The target was a DNA-binding GntR family transcriptional regulator from Micromonosporaceae, with the sequence: MSTAQPSFRRIVNEITEKIKTGELAPGTKLPSTSQLAAMYEVSTGTVYRALSLLHDRDLIIGQPGRGTYVADPADK

The starting binder was a nanobody (VHH), with the sequence: QLQLVESGGGLVQAGGSMRLSCAASGTISELLMGWHRQAPGKQRELVAKIVLGLTLYDDSVKGRFTISRDNTKNTVYLQMNSLKVEDTAVYYCAAQDYRRGRFAYWGQGTQVTVSS

Here is the predicted structure of the unmutated complex.
Amino acid sequence: MSTAQPSFRRIVNEITEKIKTGELAPGTKLPSTSQLAAMYEVSTGTVYRALSLLHDRDLIIGQPGRGTYVADPADK
Amino acid sequence: QLQLVESGGGLVQAGGSMRLSCAASGTISELLMGWHRQAPGKQRELVAKIVLGLTLYDDSVKGRFTISRDNTKNTVYLQMNSLKVEDTAVYYCAAQDYRRGRFAYWGQGTQVTVSS
């Protein structure tokens, strides 16, 4: 990884930017906690915290039994 | 189980471009897929990985290589631009174990040789 920023903030910032640019389109399924931990080389606890903040910002939504998805503004 | 076959390697001049393909024998749409490379006398190293719409790159290739996926063809690509002699290696496609975040399925590799 090229940045020296805290991994929690980097994950939140990168996913937020990808949602804003449309790289992660509304309704797209996000990787699992384990996959994100592997992608960013961080603990699952760090990933949970990042996802919680993204959820609090209404950028992602959980679907019980199905995973986490990019929030669709049309569904609000 | 899942079989991966790389293609598209060969000889290219420095500064050139090349696109590698990795055809999968099954559905890859939700798998963590990656490209690794191994230069002579060196350990295999990660180049790029993709899961769903999320991509990450090793710093040595960032801005020059692009990983992508076509789920309808069960194929992963690596577009390599601005190639350097140090990019010379055997390139391997890999997929993670369904339940774990580690790569468990590997192709046989395709040689990329960058000449000056």

Residues were numbered sequentially along each chain, not by an antibody scheme. The site on the target combined a loop, K29 to P31, with the helical residues K18, Q35, M39 and Y40. The binder engaged it mainly through K49, V51, L52, L54 and L56 of its second complementarity-determining region (CDR2). From CDR1, L32 rested on target M39 and E30 made a backbone hydrogen bond to target Q35. All structures and binding changes described here were predicted computationally, not observed in experiments.

## Variant 1: positions 51 and 56

With V to T at position 51 and L to I at position 56, the predicted grip on the target loosened. V51 had lain against target P31, Q35 and M39, and L56 against M39 and Y40, but the variant could not be placed reliably. A hydroxyl in a largely nonpolar contact, or altered branching at 56, may have been responsible. The starting design remained the current lead.

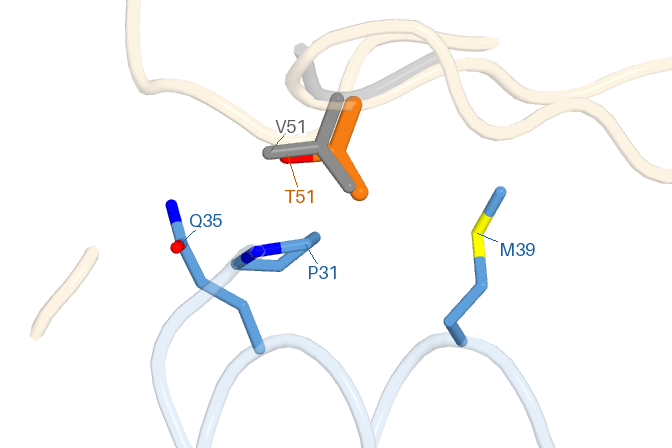
V to T at position 51, with the old side chain in gray, the new in orange and target P31, Q35 and M39 in blue. Only one of the repeated predictions is pictured each time, with dashes for its possible hydrogen bonds; the description keeps to bonds found in a majority of the models.

## Variant 2: position 51

The change from V to L at position 51 was neutral for predicted binding and was not kept. Leucine met the same target residues, P31, Q35 and M39, although binder L54 lost contact with target Y40. The position appeared to tolerate a slightly larger aliphatic group without profiting from it.

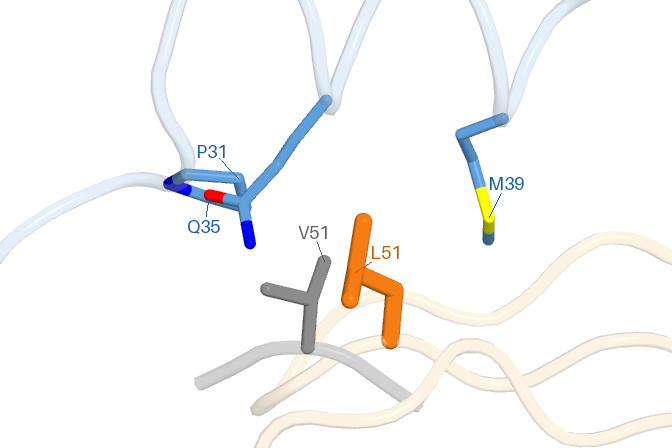
V to L at position 51, beside target P31, Q35 and M39.

## Variant 3: positions 52 and 96

Combining L to A at position 52 with Q to A at position 96 was likely a wash in the model, and the current lead stood. L52 had spanned target K29, L30 and P31, whereas alanine reached only P31. Position 96, in CDR3, had no stable contact with the target in either form. Either both substitutions mattered little or their effects cancelled.

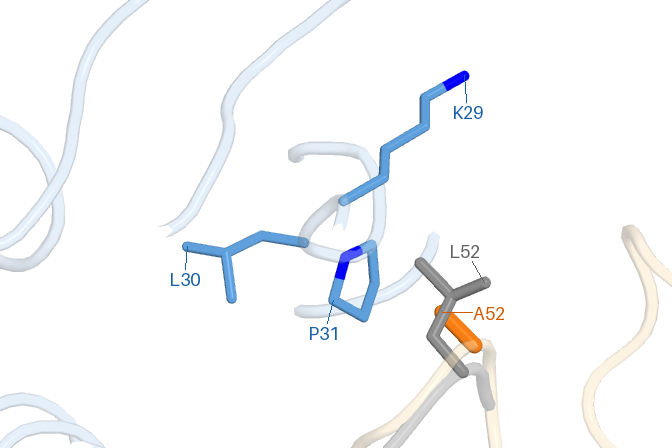
L to A at position 52, beside target K29, L30 and P31.

## Variant 4: positions 55 and 96

For T to Y at position 55 with Q to T at position 96, computed binding was steady, and neither was retained. Despite its size, tyrosine only grazed target K18, E23 and M39, as threonine had. Residue 96 still lacked a lasting contact, while binder Y98 gained one with target Q35 to no net benefit.

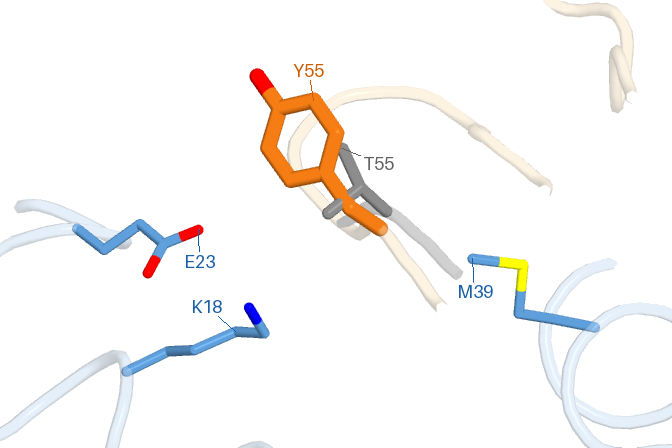
T to Y at position 55, with target K18, E23 and M39.

## Variant 5: positions 51 and 96

As far as predicted binding went, V to F at position 51 with Q to L at position 96 was detrimental, and the pair was discarded. No dependable bound arrangement emerged. A phenyl ring may have been too bulky for the space valine occupied against target P31, Q35 and M39, although an effect of leucine at 96 could not be excluded.

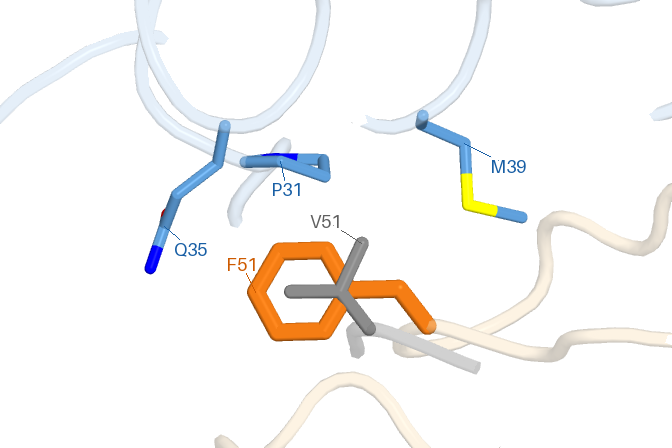
V to F at position 51, with target P31, Q35 and M39.

## Variant 6: positions 49 and 52

The modelled grip loosened with K to F at position 49 and L to F at position 52, leaving the current lead unchanged. K49 had pressed against target M39 and hydrogen-bonded to its backbone, while L52 had covered the K29 to P31 loop. The variant's placement was too uncertain to assign contacts. Phenylalanine cannot supply that hydrogen bond, and either ring might have fitted poorly.

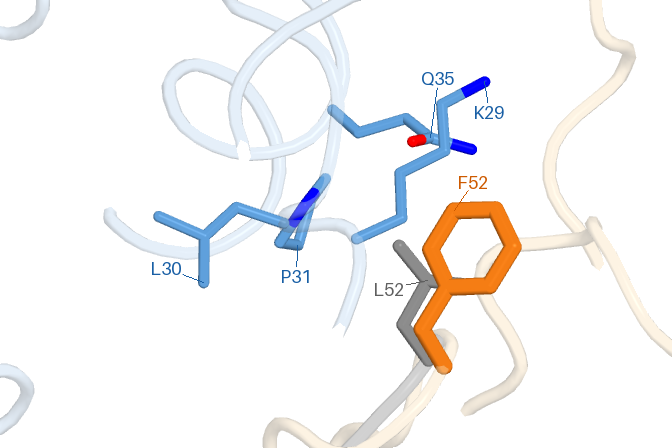
L to F at position 52, with target K29, L30, P31 and Q35.

## Variant 7: position 96

On its own, Q to A at position 96 helped predicted binding, and this variant became the current lead. Neither side chain engaged the target consistently, but binder Y98 now settled against target Q35. Alanine may have let CDR3 sit more favorably, though the same contact had appeared in variant 4 without a gain and so was an incomplete explanation. The result also suggested that shortening L52 had offset this benefit in variant 3.

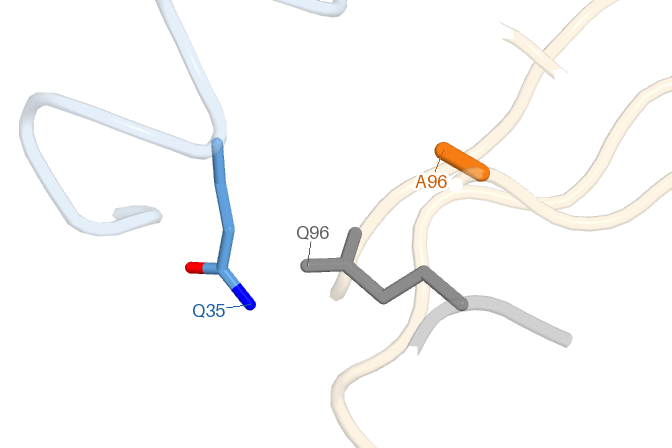
Q to A at position 96, shown with target Q35.

## Variant 8: positions 49 and 56

K to S at position 49 with L to R at position 56 was predicted to be an improvement, and both joined A96 in the current lead. Serine only brushed target M39, giving up lysine's packing, its backbone hydrogen bond and the salt bridge it had made to target E41 in variant 7. Arginine kept leucine's contacts with M39 and Y40 and formed a salt bridge with target E14, albeit near the like charge of R10.

Elsewhere, binder L32, L46 and L52 gained contacts with target Q35, E41 and K29, respectively, while V51 and Y98 lost Q35 and L54 lost Y40. Arginine plausibly suited the site because its long stem can pack while its tip reaches an acidic partner, but neither substitution could be credited alone.

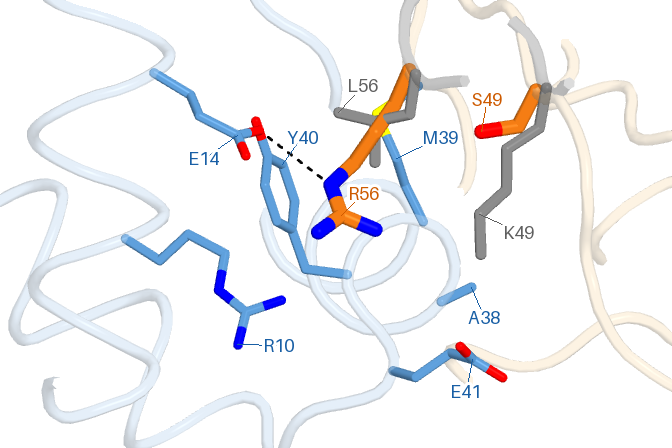
L to R at position 56 and K to S at position 49, with target R10, E14 and A38 to E41.

## Variant 9: position 54

For L to W at position 54, predicted binding was lower, so leucine stayed. It had contacted target K18, L24, P31 and M39. Tryptophan kept L24 and P31 and reached I15, L30 and L36, but left K18 and M39, and binder L52 came away from target K29. The large indole seemed to enter this hydrophobic patch only at the expense of existing packing.

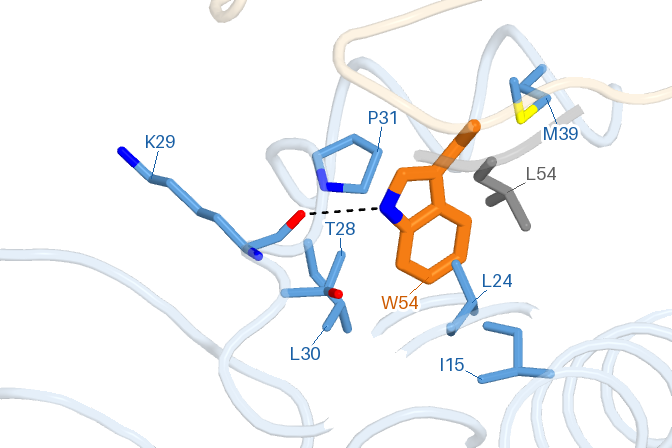
L to W at position 54, among target I15, L24, T28 to P31 and M39.

## Variant 10: positions 32 and 54

In terms of modelled binding, L to N at position 32 with L to Y at position 54 was strongly detrimental, and the pair was not adopted. L32 had covered target Q35, A38 and M39, which asparagine scarcely reached. Tyrosine kept its predecessor's contacts, added target I15, L36 and Y40, and hydrogen-bonded to Y40. Binder V51 regained target Q35, while L46 and L52 lost E41 and K29. A polar amide in place of the nonpolar contact at 32 was the likelier cause, though it was not tested alone.

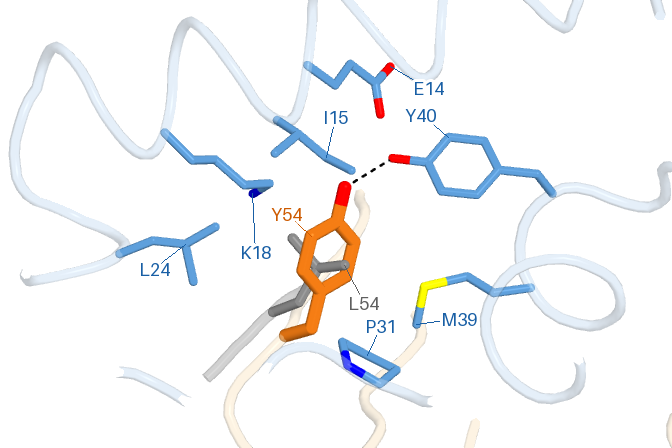
L to Y at position 54, among target E14, I15, K18, L24, P31, M39 and Y40.

## Variant 11: position 103

With F to W at position 103, the computed grip loosened, and phenylalanine was retained. Both rings, in CDR3, made only glancing contact with target A38, so the contacts did not explain the loss.

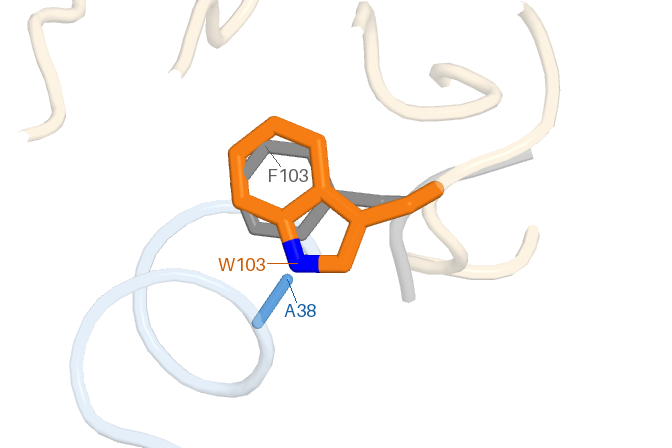
F to W at position 103, shown with target A38.

## Variant 12: positions 53 and 56

Changing G to A at position 53 and R to L at position 56 was neutral for predicted binding, and the current lead stood. Residue 53 stayed peripheral, skimming target L24 and T28 instead of E23 and L24. Leucine preserved the packing on target M39 and Y40 but removed both the attraction to E14 and the possible repulsion from R10, which may have roughly balanced. Binder V51 gained target Q35 as L32 lost it, and L46 left target E41.

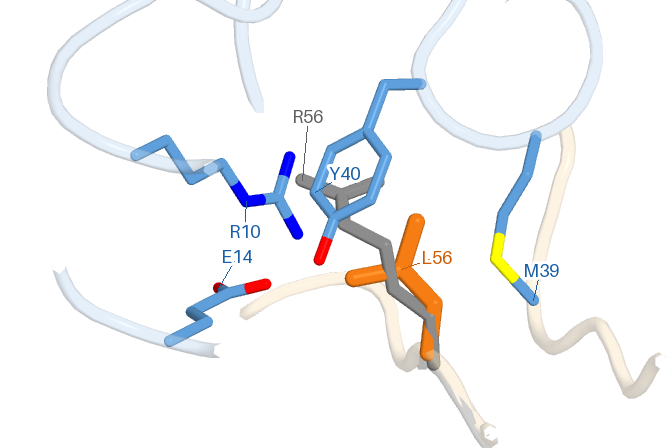
R to L at position 56, with target R10, E14, M39 and Y40.

## Variant 13: positions 31 and 50

L to F at position 31 with I to R at position 50 was likely a wash by prediction, and neither was carried forward. Before and after, residue 31 hardly met target Q35 and residue 50 hardly met M39. Such marginal involvement probably explained why a new ring and a new charge were tolerated.

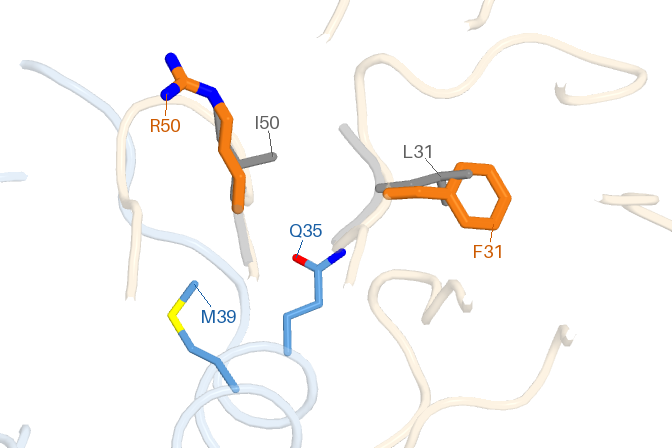
L to F at position 31 and I to R at position 50, with target Q35 and M39.

## Variant 14: positions 52 and 101

For L to H at position 52 with G to H at position 101, expected binding held steady, and the current lead was kept. H52 maintained leucine's contact with target K29 and added a hydrogen bond to its backbone. H101 lay against target S34, where glycine had only skirted S34, A37 and A38. These polar contacts may merely have repaid the cost of displacing water.

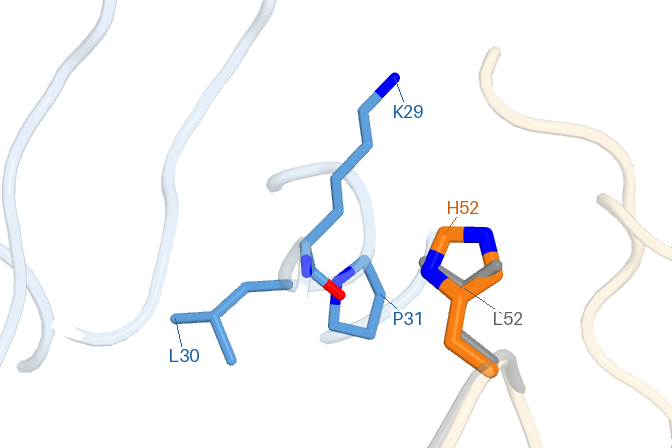
L to H at position 52, beside target K29, L30 and P31.

## Variant 15: positions 54 and 98

As far as predicted binding went, L to Y at position 54 with Y to L at position 98 was beneficial, and both entered the current lead. Y54 retained target K18, L24, P31 and M39, extended to I15, L36 and Y40, and hydrogen-bonded to Y40. Y98 had only brushed target S32, S34 and Q35, and leucine made no persistent contact. Binder R56 gained a hydrogen bond to the backbone of target M39.

Tyrosine at 54, with a ring for the hydrophobic patch and a hydroxyl for Y40, was the more plausible contributor, although it was not isolated. Its identical contacts in variant 10 strengthened the inference that losing L32 had caused that decline.

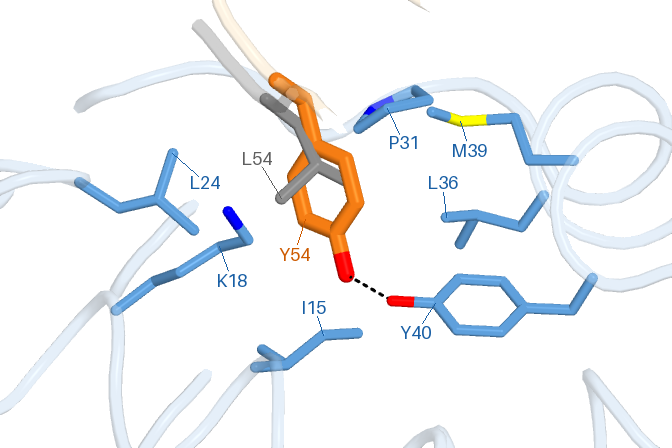
L to Y at position 54, among target I15, K18, L24, P31, L36, M39 and Y40.

## Variant 16: positions 54 and 56

With Y to L at position 54 and R to L at position 56, the predicted grip loosened, and neither reversion was kept. L54 reached only target K18 and M39, without the hydrogen bond to Y40. L56 still lay on M39 and Y40 but lacked arginine's bond to the M39 backbone. Binder T55 also lost a backbone hydrogen bond to target K18, and new packing of S49 on target M39 and L52 on P31 did not compensate. Because leucine at 56 had been tolerated in variant 12, the loss of tyrosine probably mattered more.

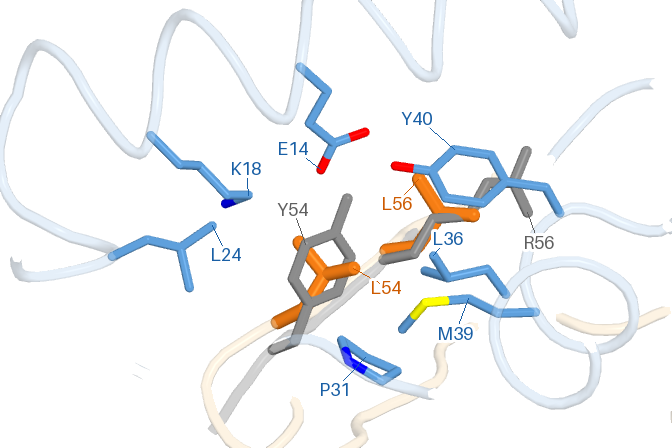
Y to L at position 54 and R to L at position 56, with target E14, K18, L24, P31, L36, M39 and Y40.

## The final design and the preferences of the site

Variant 15 was the best overall, with a confidently modelled interface and far better predicted binding than the start. It carried K to S at position 49, L to Y at 54, L to R at 56, Q to A at 96 and Y to L at 98, giving the sequence: QLQLVESGGGLVQAGGSMRLSCAASGTISELLMGWHRQAPGKQRELVASIVLGYTRYDDSVKGRFTISRDNTKNTVYLQMNSLKVEDTAVYYCAAADLRRGRFAYWGQGTQVTVSS

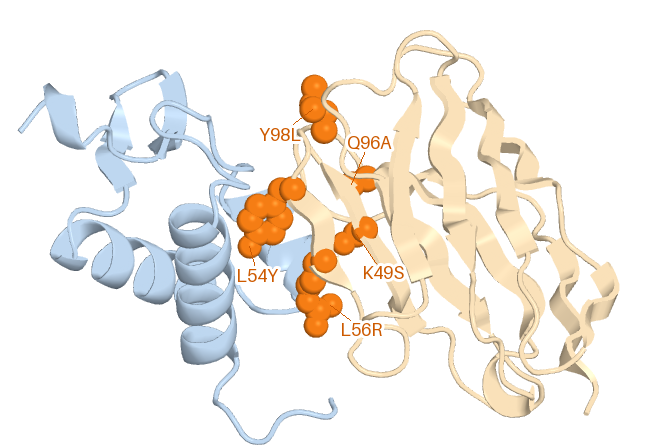
The final complex, with the target in pale blue, the binder in pale orange and side chains that differ from the start as orange spheres.

The predictions favored a binder that surrounded target M39 with nonpolar surface, supplied by L32, framework L46, V51, Y54 and the stem of R56. They favored leucine at 32 against the target helix, a modest aliphatic residue at 51, and tyrosine at 54 to fill the hydrophobic patch and bond to target Y40. Position 56 called for packing on M39 and Y40, by arginine or leucine, and the salt bridge to E14 was absent from the final interface. Alanine was preferred at 96, apparently indirectly, and leucine or histidine served at 52.

The predictions disfavored tryptophan at 54 or 103 and, on the less certain evidence of paired substitutions, asparagine at 32, threonine or phenylalanine at 51, and phenylalanines at 49 and 52 together. Larger side chains at the margins of the interface brought no predicted gain.